An isoleucine on a helix of the flagellar biosynthesis repressor FlbT marks the site examined here, a patch where it lies among leucines and a proline, bordered by polar residues. A 79-residue minibinder meets this target with its second and third helices.

Target sequence: MSGLILKLQPRERVLINGTIIENGDRRARFNILTADAKVLRMKDALHPNEVNSPVRRVAYIAQLAIIGDADPKDAKRQLLNGIESLSQILTDHDSRVHLNKATEAVIGDHFYNCMKALRQLLPREDRLLAYDGS

Starting binder sequence: EERRYRFSFSREEMRAFLTEKYEYEARHFGPSERERAREIFEDFLRFASNLFKARGKGDFSVLFSLLQLLEQQLSSIRR

Backbone model:
Amino acid sequence: MSGLILKLQPRERVLINGTIIENGDRRARFNILTADAKVLRMKDALHPNEVNSPVRRVAYIAQLAIIGDADPKDAKRQLLNGIESLSQILTDHDSRVHLNKATEAVIGDHFYNCMKALRQLLPREDRLLAYDGS
Amino acid sequence: EERRYRFSFSREEMRAFLTEKYEYEARHFGPSERERAREIFEDFLRFASNLFKARGKGDFSVLFSLLQLLEQQLSSIRR
């Protein structure tokens, strides 16, 4: 049986199925065997004040599904729509790889993997948000 | 291959369409919501402008996707 491998740094906090745990002073590795476990690393969490850009907004929908603040069916629909829109505008090969992974994850109801894939687009988004220093 | 005709738009046309969408979506916001919405819209215009520069031109699917993403951004402000 495969599961979700979760590698935690010392003192790292993670949300698992509504419970926040904090790792001890050593690296730890866990295999979460429960299908559909709702996992969110606290370092990856998007705060509402930070959701001011297209990729961040779509990723935030996945976060809401993970933490139980959004209906999974509604989140899935919104995620697929958002990912499709992003795929029409971010067409380089690296972005396509991440967006394909996000799509596959949403189709399989794996919101953690969807958010992880979408977060890989943030450096490119930040470059598109940057002021042009001509 | 497309056999009908190609449709493209300028950066100025893109800005106009996005501005109309913004004004429509923000028409019922209060003062504090409108301030945040304006910041989001200004950042979105910069995002879209830099995207347009990198792609060289826009087509209808790009415009539609930008309108959808802007709507999704602004819907987060409703409260």

Every structure and binding outcome described here comes from computation, not experiment. Each variant is made from the best binder so far, called the parent sequence. Residues belong to the binder unless identified as the target's.

The first variant combines F44->H, R55->Q and S65->A. F44 rests on target P54, R55 hydrogen-bonds to target T91, and S65 lies against target S85 and Q88. The predicted effect is a large impairment. No reliable binding arrangement emerges, so the cause is uncertain, though polar histidine may suit the proline less well than phenylalanine does.

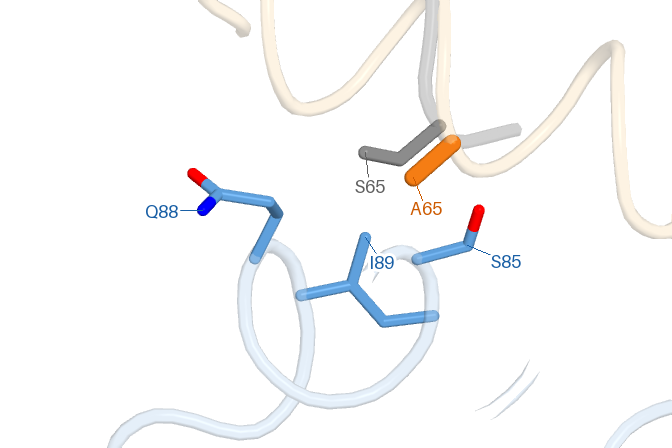
S65->A overlaid on the parent structure near target S85, Q88 and I89, with the old side chain gray, the new one orange and target residues blue. Dashes in these pictures mark polar contacts in a single prediction; the text goes by what most predictions agree on, which may be fewer bonds.

R55->Q recurs with D59->T and Q68->R. Loop residue D59 has no lasting target contact, and Q68 grazes target S85. In the modelled complex, the set is strongly affinity-reducing. The binder cannot be placed with confidence, and the few contacts involved do not explain why.

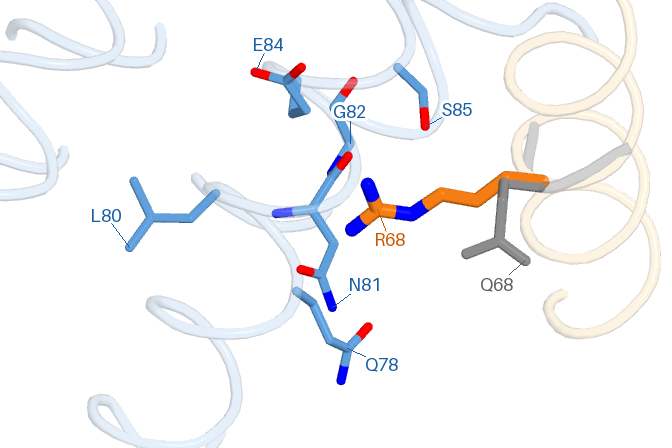
Q68->R overlaid on the parent structure near target N81, E84 and S85.

D43->E and Q68->E alter residues that skim target L129 and S85, respectively, while L69->M alters one seated among target P54, S85, L86 and I89. Set against the parent sequence, this is a much weaker predicted binder. Its placement is unresolved; flexible methionine may fill that hollow less well than branched leucine.

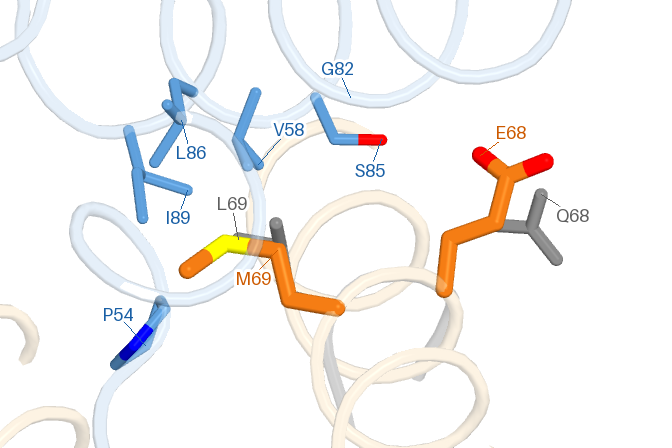
L69->M and Q68->E overlaid near target P54, S85, L86 and I89.

R4->L, V62->I and Q73->S come together. R4 has no regular partner, V62 brushes target Q88 and I89, and Q73 hydrogen-bonds to the target S53 backbone while touching target P54 and R57. A large impairment is predicted. With no dependable model of the complex, the loss cannot be traced to one change.

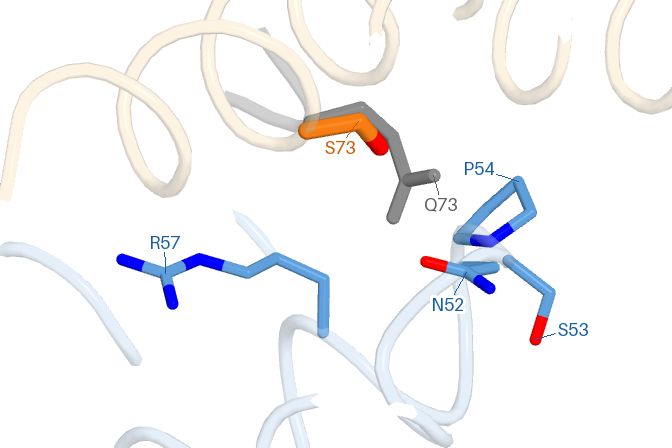
Q73->S overlaid near target S53, P54 and R57.

L51->V, R55->S and V62->T involve one region: L51 leans on target I89, R55 bonds to target T91, and V62 lightly meets target Q88 and I89. The combination is computed to reduce affinity sharply. No clear binding mode remains, possibly because smaller or more polar side chains cover target I89 poorly.

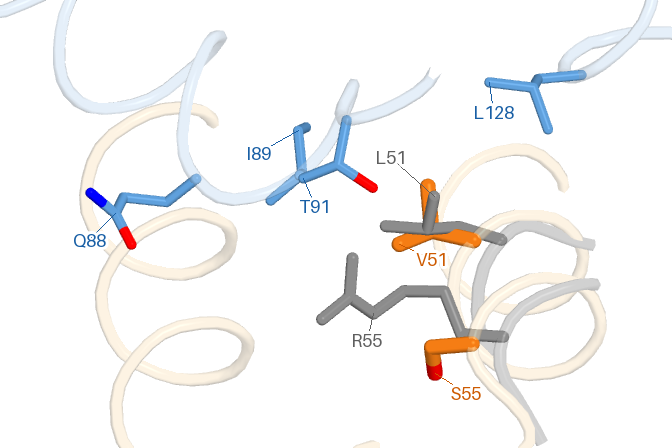
R55->S and L51->V overlaid near target I89, T91 and L128.

L51->M, L69->D and Q73->N replace leucines that touch target I89 and the glutamine bonded to target S53. The variant is expected to bind far more weakly than the parent sequence. Its position is uncertain, but burying a charged aspartate beside target L86 and I89 is plausibly costly.

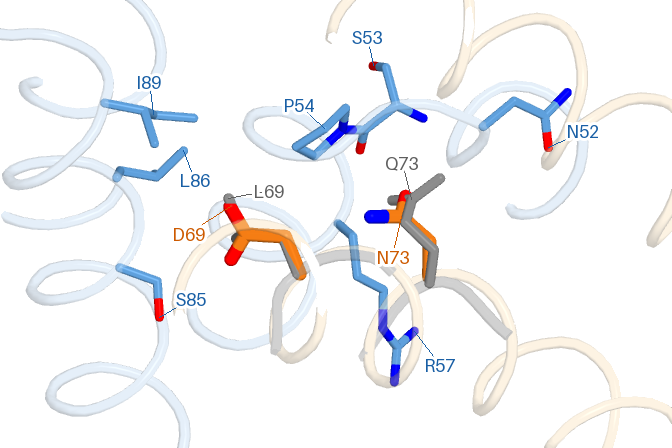
L69->D and Q73->N overlaid near target S53, P54, L86 and I89.

R46->W, L66->H, L69->H and S75->V follow. R46 hydrogen-bonds to target Y131 and the target L129 backbone, both leucines contact target I89, and S75 has no stable contact. The prediction is a severe impairment. The complex is poorly defined, and polar histidines probably make poor substitutes for leucines on this nonpolar surface.

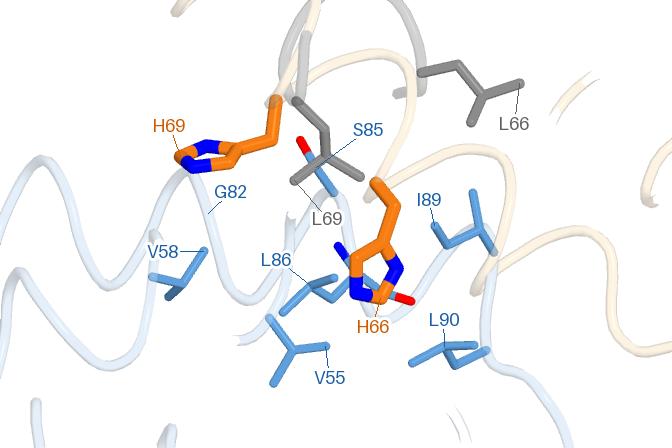
L69->H and L66->H overlaid near target S85, L86 and I89.

R46->P, F47->S and L51->A all fall in the second helix. F47 spans target P54, I89, E125, L128 and L129, between R46 on target L129 and Y131 and L51 on target I89. The modelled set is strongly affinity-reducing. No reliable arrangement is found; proline may disrupt the helix, while serine and alanine remove hydrophobic bulk.

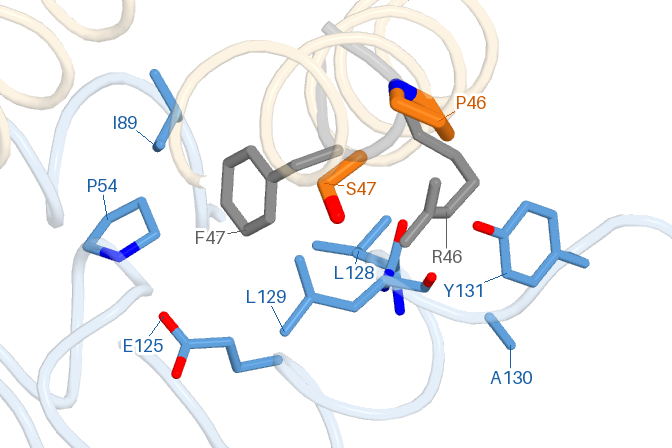
F47->S and R46->P overlaid near target P54, L128, L129 and Y131.

L51->F, Q68->K and Q73->E change residues adjoining target I89, S85 and S53, respectively. Relative to the parent sequence, predicted binding is much weaker. The model gives no trustworthy contacts, so crowding by the larger ring at position 51 is only one possibility.

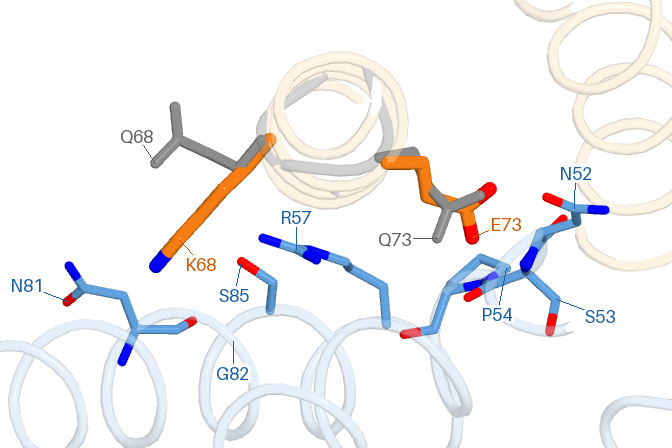
Q73->E and Q68->K overlaid near target S53, R57 and S85.

R36->G, F47->I, K53->L and L69->Q form the next variant. R36 hydrogen-bonds to target N52 and the target P48 backbone, F47 and L69 share target P54 and I89, and K53 lacks a steady partner. A large impairment is expected. The binder finds no settled position, perhaps because its hydrophobic centre and polar edge are disturbed together.

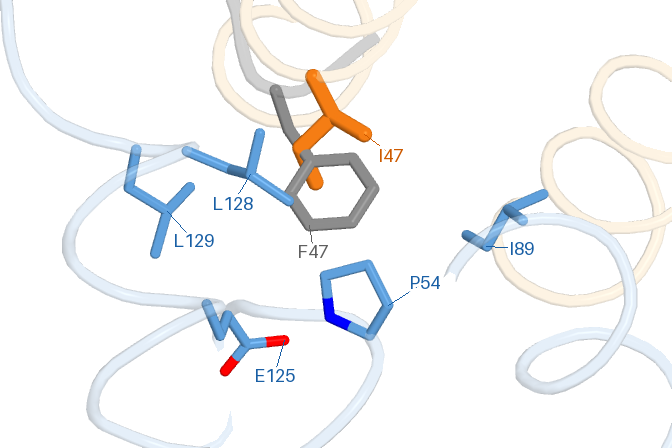
F47->I overlaid near target P54, I89 and L128.

F47->V, L51->Y and L69->F redistribute bulk among residues that all touch target I89. The computed effect is a steep reduction in affinity. No convincing complex forms although the side chains remain largely hydrophobic, which suggests that shape matters as well as nonpolar character.

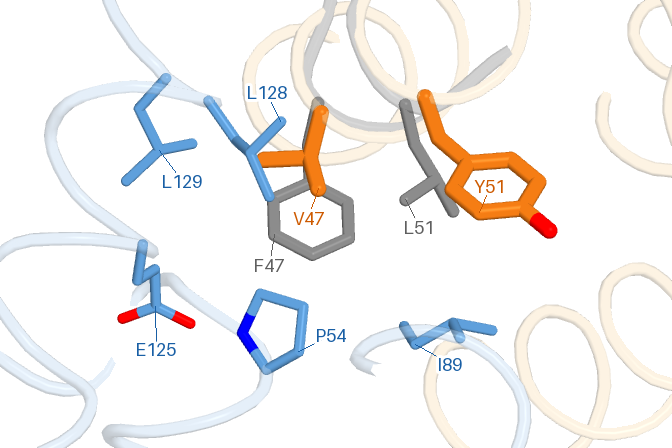
F47->V and L51->Y overlaid near target P54, I89 and L128.

D43->N, A54->E and Q68->R act on the periphery, where D43 grazes target L129, A54 has no lasting contact and Q68 skims target S85. Set against the parent sequence, this is a much stronger predicted binder, and all three changes are carried forward.

N43 hydrogen-bonds to the target N52 backbone and lies against target N52 and S53, while E54 forms a salt bridge with target R124. R68 still only skims target S85. Elsewhere, E39 gains a hydrogen bond to target N52, R46 loses its hydrogen bonds, and R36 approaches the like-charged target R57. The gain may arise because asparagine can donate a hydrogen bond where aspartate cannot, and glutamate supplies a charge that alanine lacks, but neither change is tested alone.

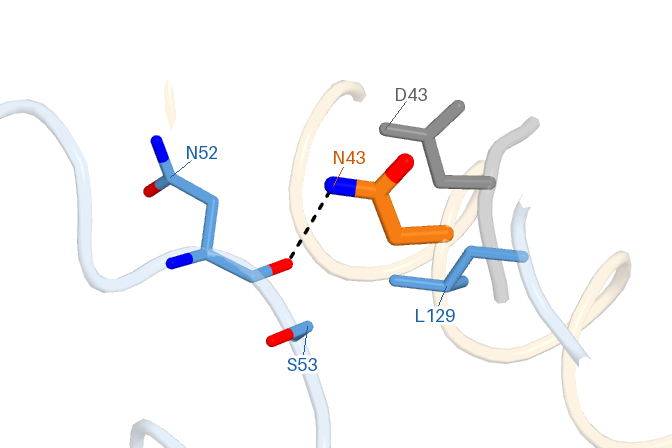
D43->N with target N52, S53 and L129.

E1->S, F52->Q, F64->E and S65->A are applied to the new parent sequence. Only S65 has steady contacts, with target S85, Q88 and I89. An improvement is predicted, and all four changes are kept. A65 retains the same neighbours, and R68 gains a hydrogen bond to target Q88. Alanine's helix preference or the removal of phenylalanines outside the interface may help. S65->A and Q68->R both appear earlier in impaired variants, showing that a group's outcome need not apply to each member.

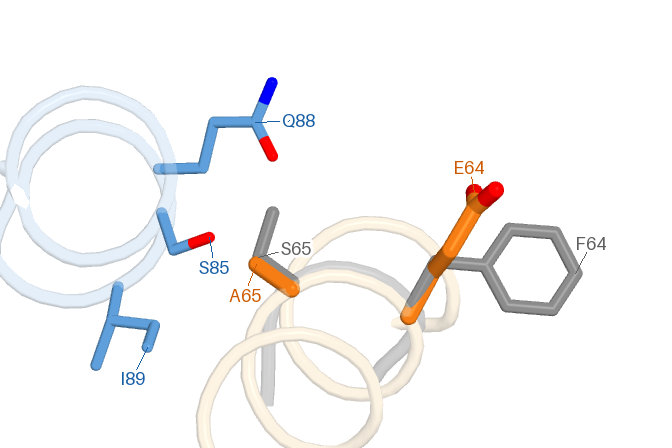
S65->A and F64->E with target S85, Q88 and I89.

E39->Y, E54->I, V62->A and L66->A are tested together. E39 bonds to target N52, E54 pairs with target R124, and L66 rests on target I89, which V62 brushes. In the modelled complex, the set is strongly affinity-reducing. Y39 touches target N52 without a hydrogen bond, I54 meets target Y131 in place of the salt bridge, and both alanines scarcely reach target I89. Lost polar pairing and thinner packing probably both contribute.

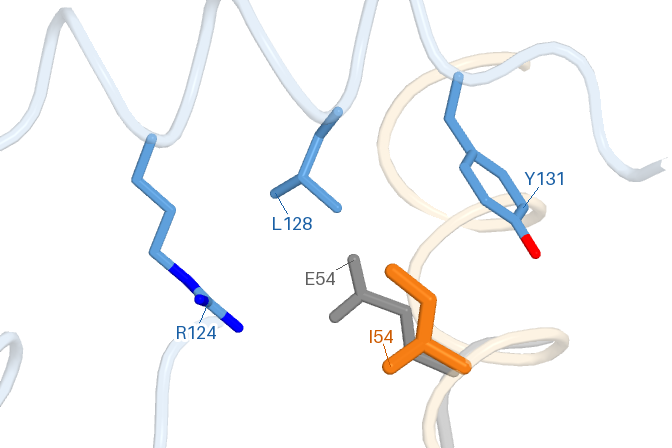
E54->I with target R124, L128 and Y131.

R46->W, N50->Q, K53->E and Q73->L come next. R46 lies on target L129, N50 and Q73 hydrogen-bond to the backbones of target L128 and P54, respectively, and K53 is unengaged. This is a weaker predicted binder than the parent sequence. W46 bonds to the target L129 backbone and touches target Y131, Q50 stays on target L128, and L73 meets target N52, S53 and R57. Losing the backbone hydrogen bonds from positions 50 and 73 may outweigh these additions.

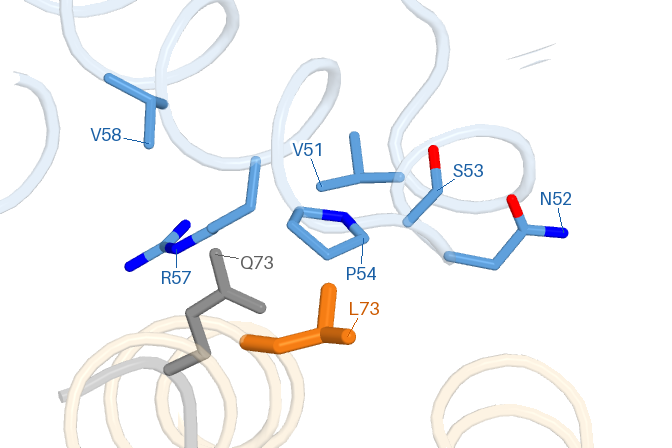
Q73->L with target N52, S53, P54 and R57.

I40->S, F44->V, S61->Q and A65->L affect both interface helices. I40 touches target N52 and R57, F44 covers target P54, S61 has no regular partner, and A65 fits against target S85, Q88 and I89. A large impairment is predicted. S40 hardly reaches target N52, V44 loses steady contact, and L65 keeps target Q88 and I89 but not S85. The shorter side chains likely leave gaps, and leucine may be too bulky at position 65.

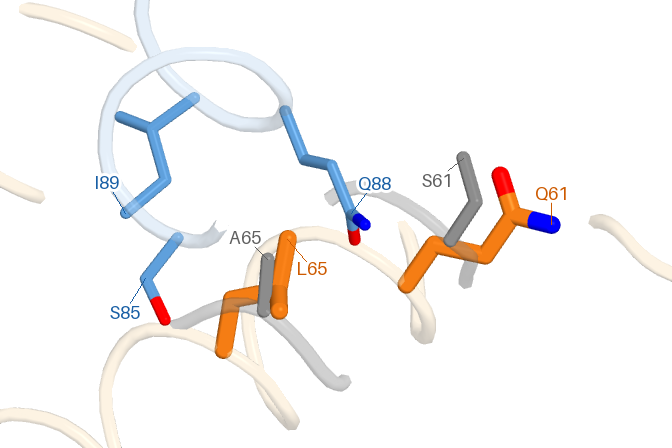
A65->L and S61->Q with target S85, Q88 and I89.

E39->S, R55->T and R79->L replace hydrogen-bonding residues: E39 engages target N52, R55 target T91 and the I89 backbone, and R79 target Q78. The set is computed to be roughly affinity-neutral and is not retained. S39 still touches target N52, T55 grazes target R124, and L79 settles on target Y60 and L64. Either the new hydrophobic contact offsets the lost bonds, or those bonds contribute little.

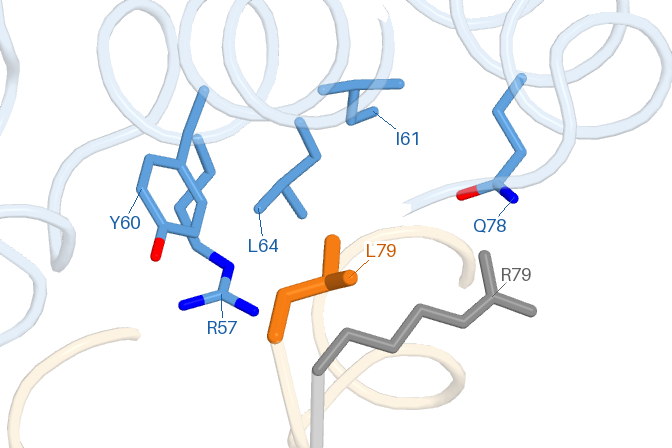
R79->L with target Y60, L64 and Q78.

K53->R, Q72->E, Q73->S and R79->Q alter the unengaged K53, the hydrogen bonds from Q72 and R79 to target Q78, and that from Q73 to target P54. Predicted binding is about equivalent, and the parent sequence stays. R53 skims target D132, E72 and S73 only brush target R57, and Q79 disengages. New contacts from V62 to target I89 and from R68 to target S85 may compensate. Glutamine at position 73 thus appears dispensable in this setting.

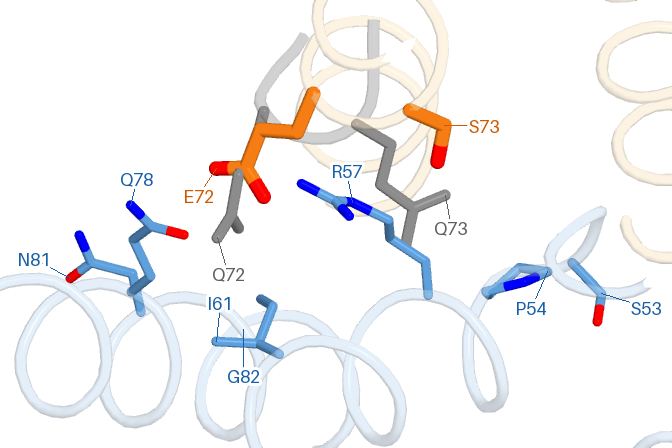
Q73->S and Q72->E with target P54, R57 and Q78.

I40->M, F47->E and K53->Y replace I40 beside target N52 and R57, F47 among target P54, L90, E125 and L128, and the partnerless K53. The prediction is a severe impairment. The binder has no reliable placement, plausibly because glutamate puts a negative charge in a mostly nonpolar pocket next to target E125.

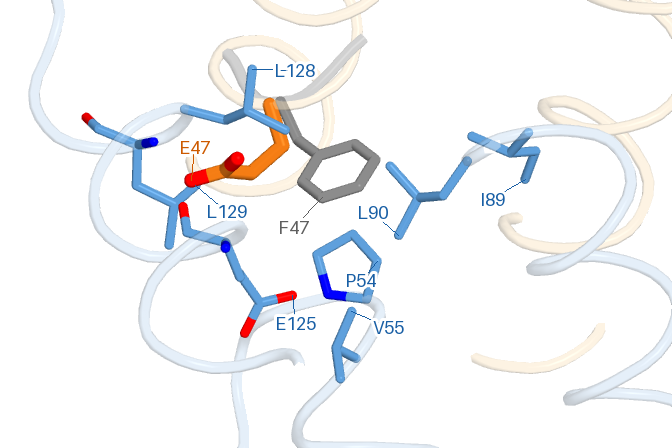
F47->E overlaid near target P54, L90, E125 and L128.

The best design overall carries E1->S, D43->N, F52->Q, A54->E, F64->E, S65->A and Q68->R. It has a confidently modelled interface and is predicted to bind far better than the starting sequence.

Final binder sequence: SERRYRFSFSREEMRAFLTEKYEYEARHFGPSERERAREIFENFLRFASNLQKERGKGDFSVLEALLRLLEQQLSSIRR

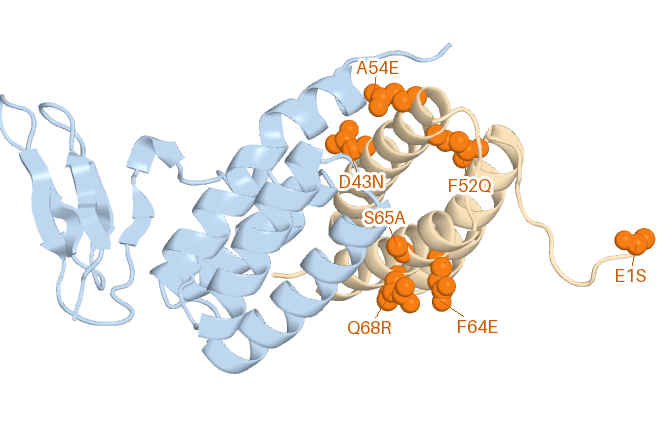
The whole final complex, with the target pale blue, the binder pale orange and side chains that differ from the start as orange spheres.

The predictions favor a closely fitted hydrophobic centre over target P54, L86, I89 and L128. The binder supplies it through aromatic F44 and F47 and leucines at 51, 66 and 69, with a small residue at 65. Every variant replacing one of those phenylalanines or leucines fares much worse, although each carries other changes too.

Around that centre, the favored design has an amide at 43 for the target N52 backbone, an acidic side chain at 54 for target R124, and hydrogen-bond donors at 36, 50 and 68 for target N52, the target L128 backbone and target Q88. Positions 39, 55, 72, 73 and 79 accept some substitutions in the improved background. The predictions argue against charged or polar residues in the centre, against shrinking or reshuffling its hydrophobic side chains and, more tentatively, against proline within an interface helix.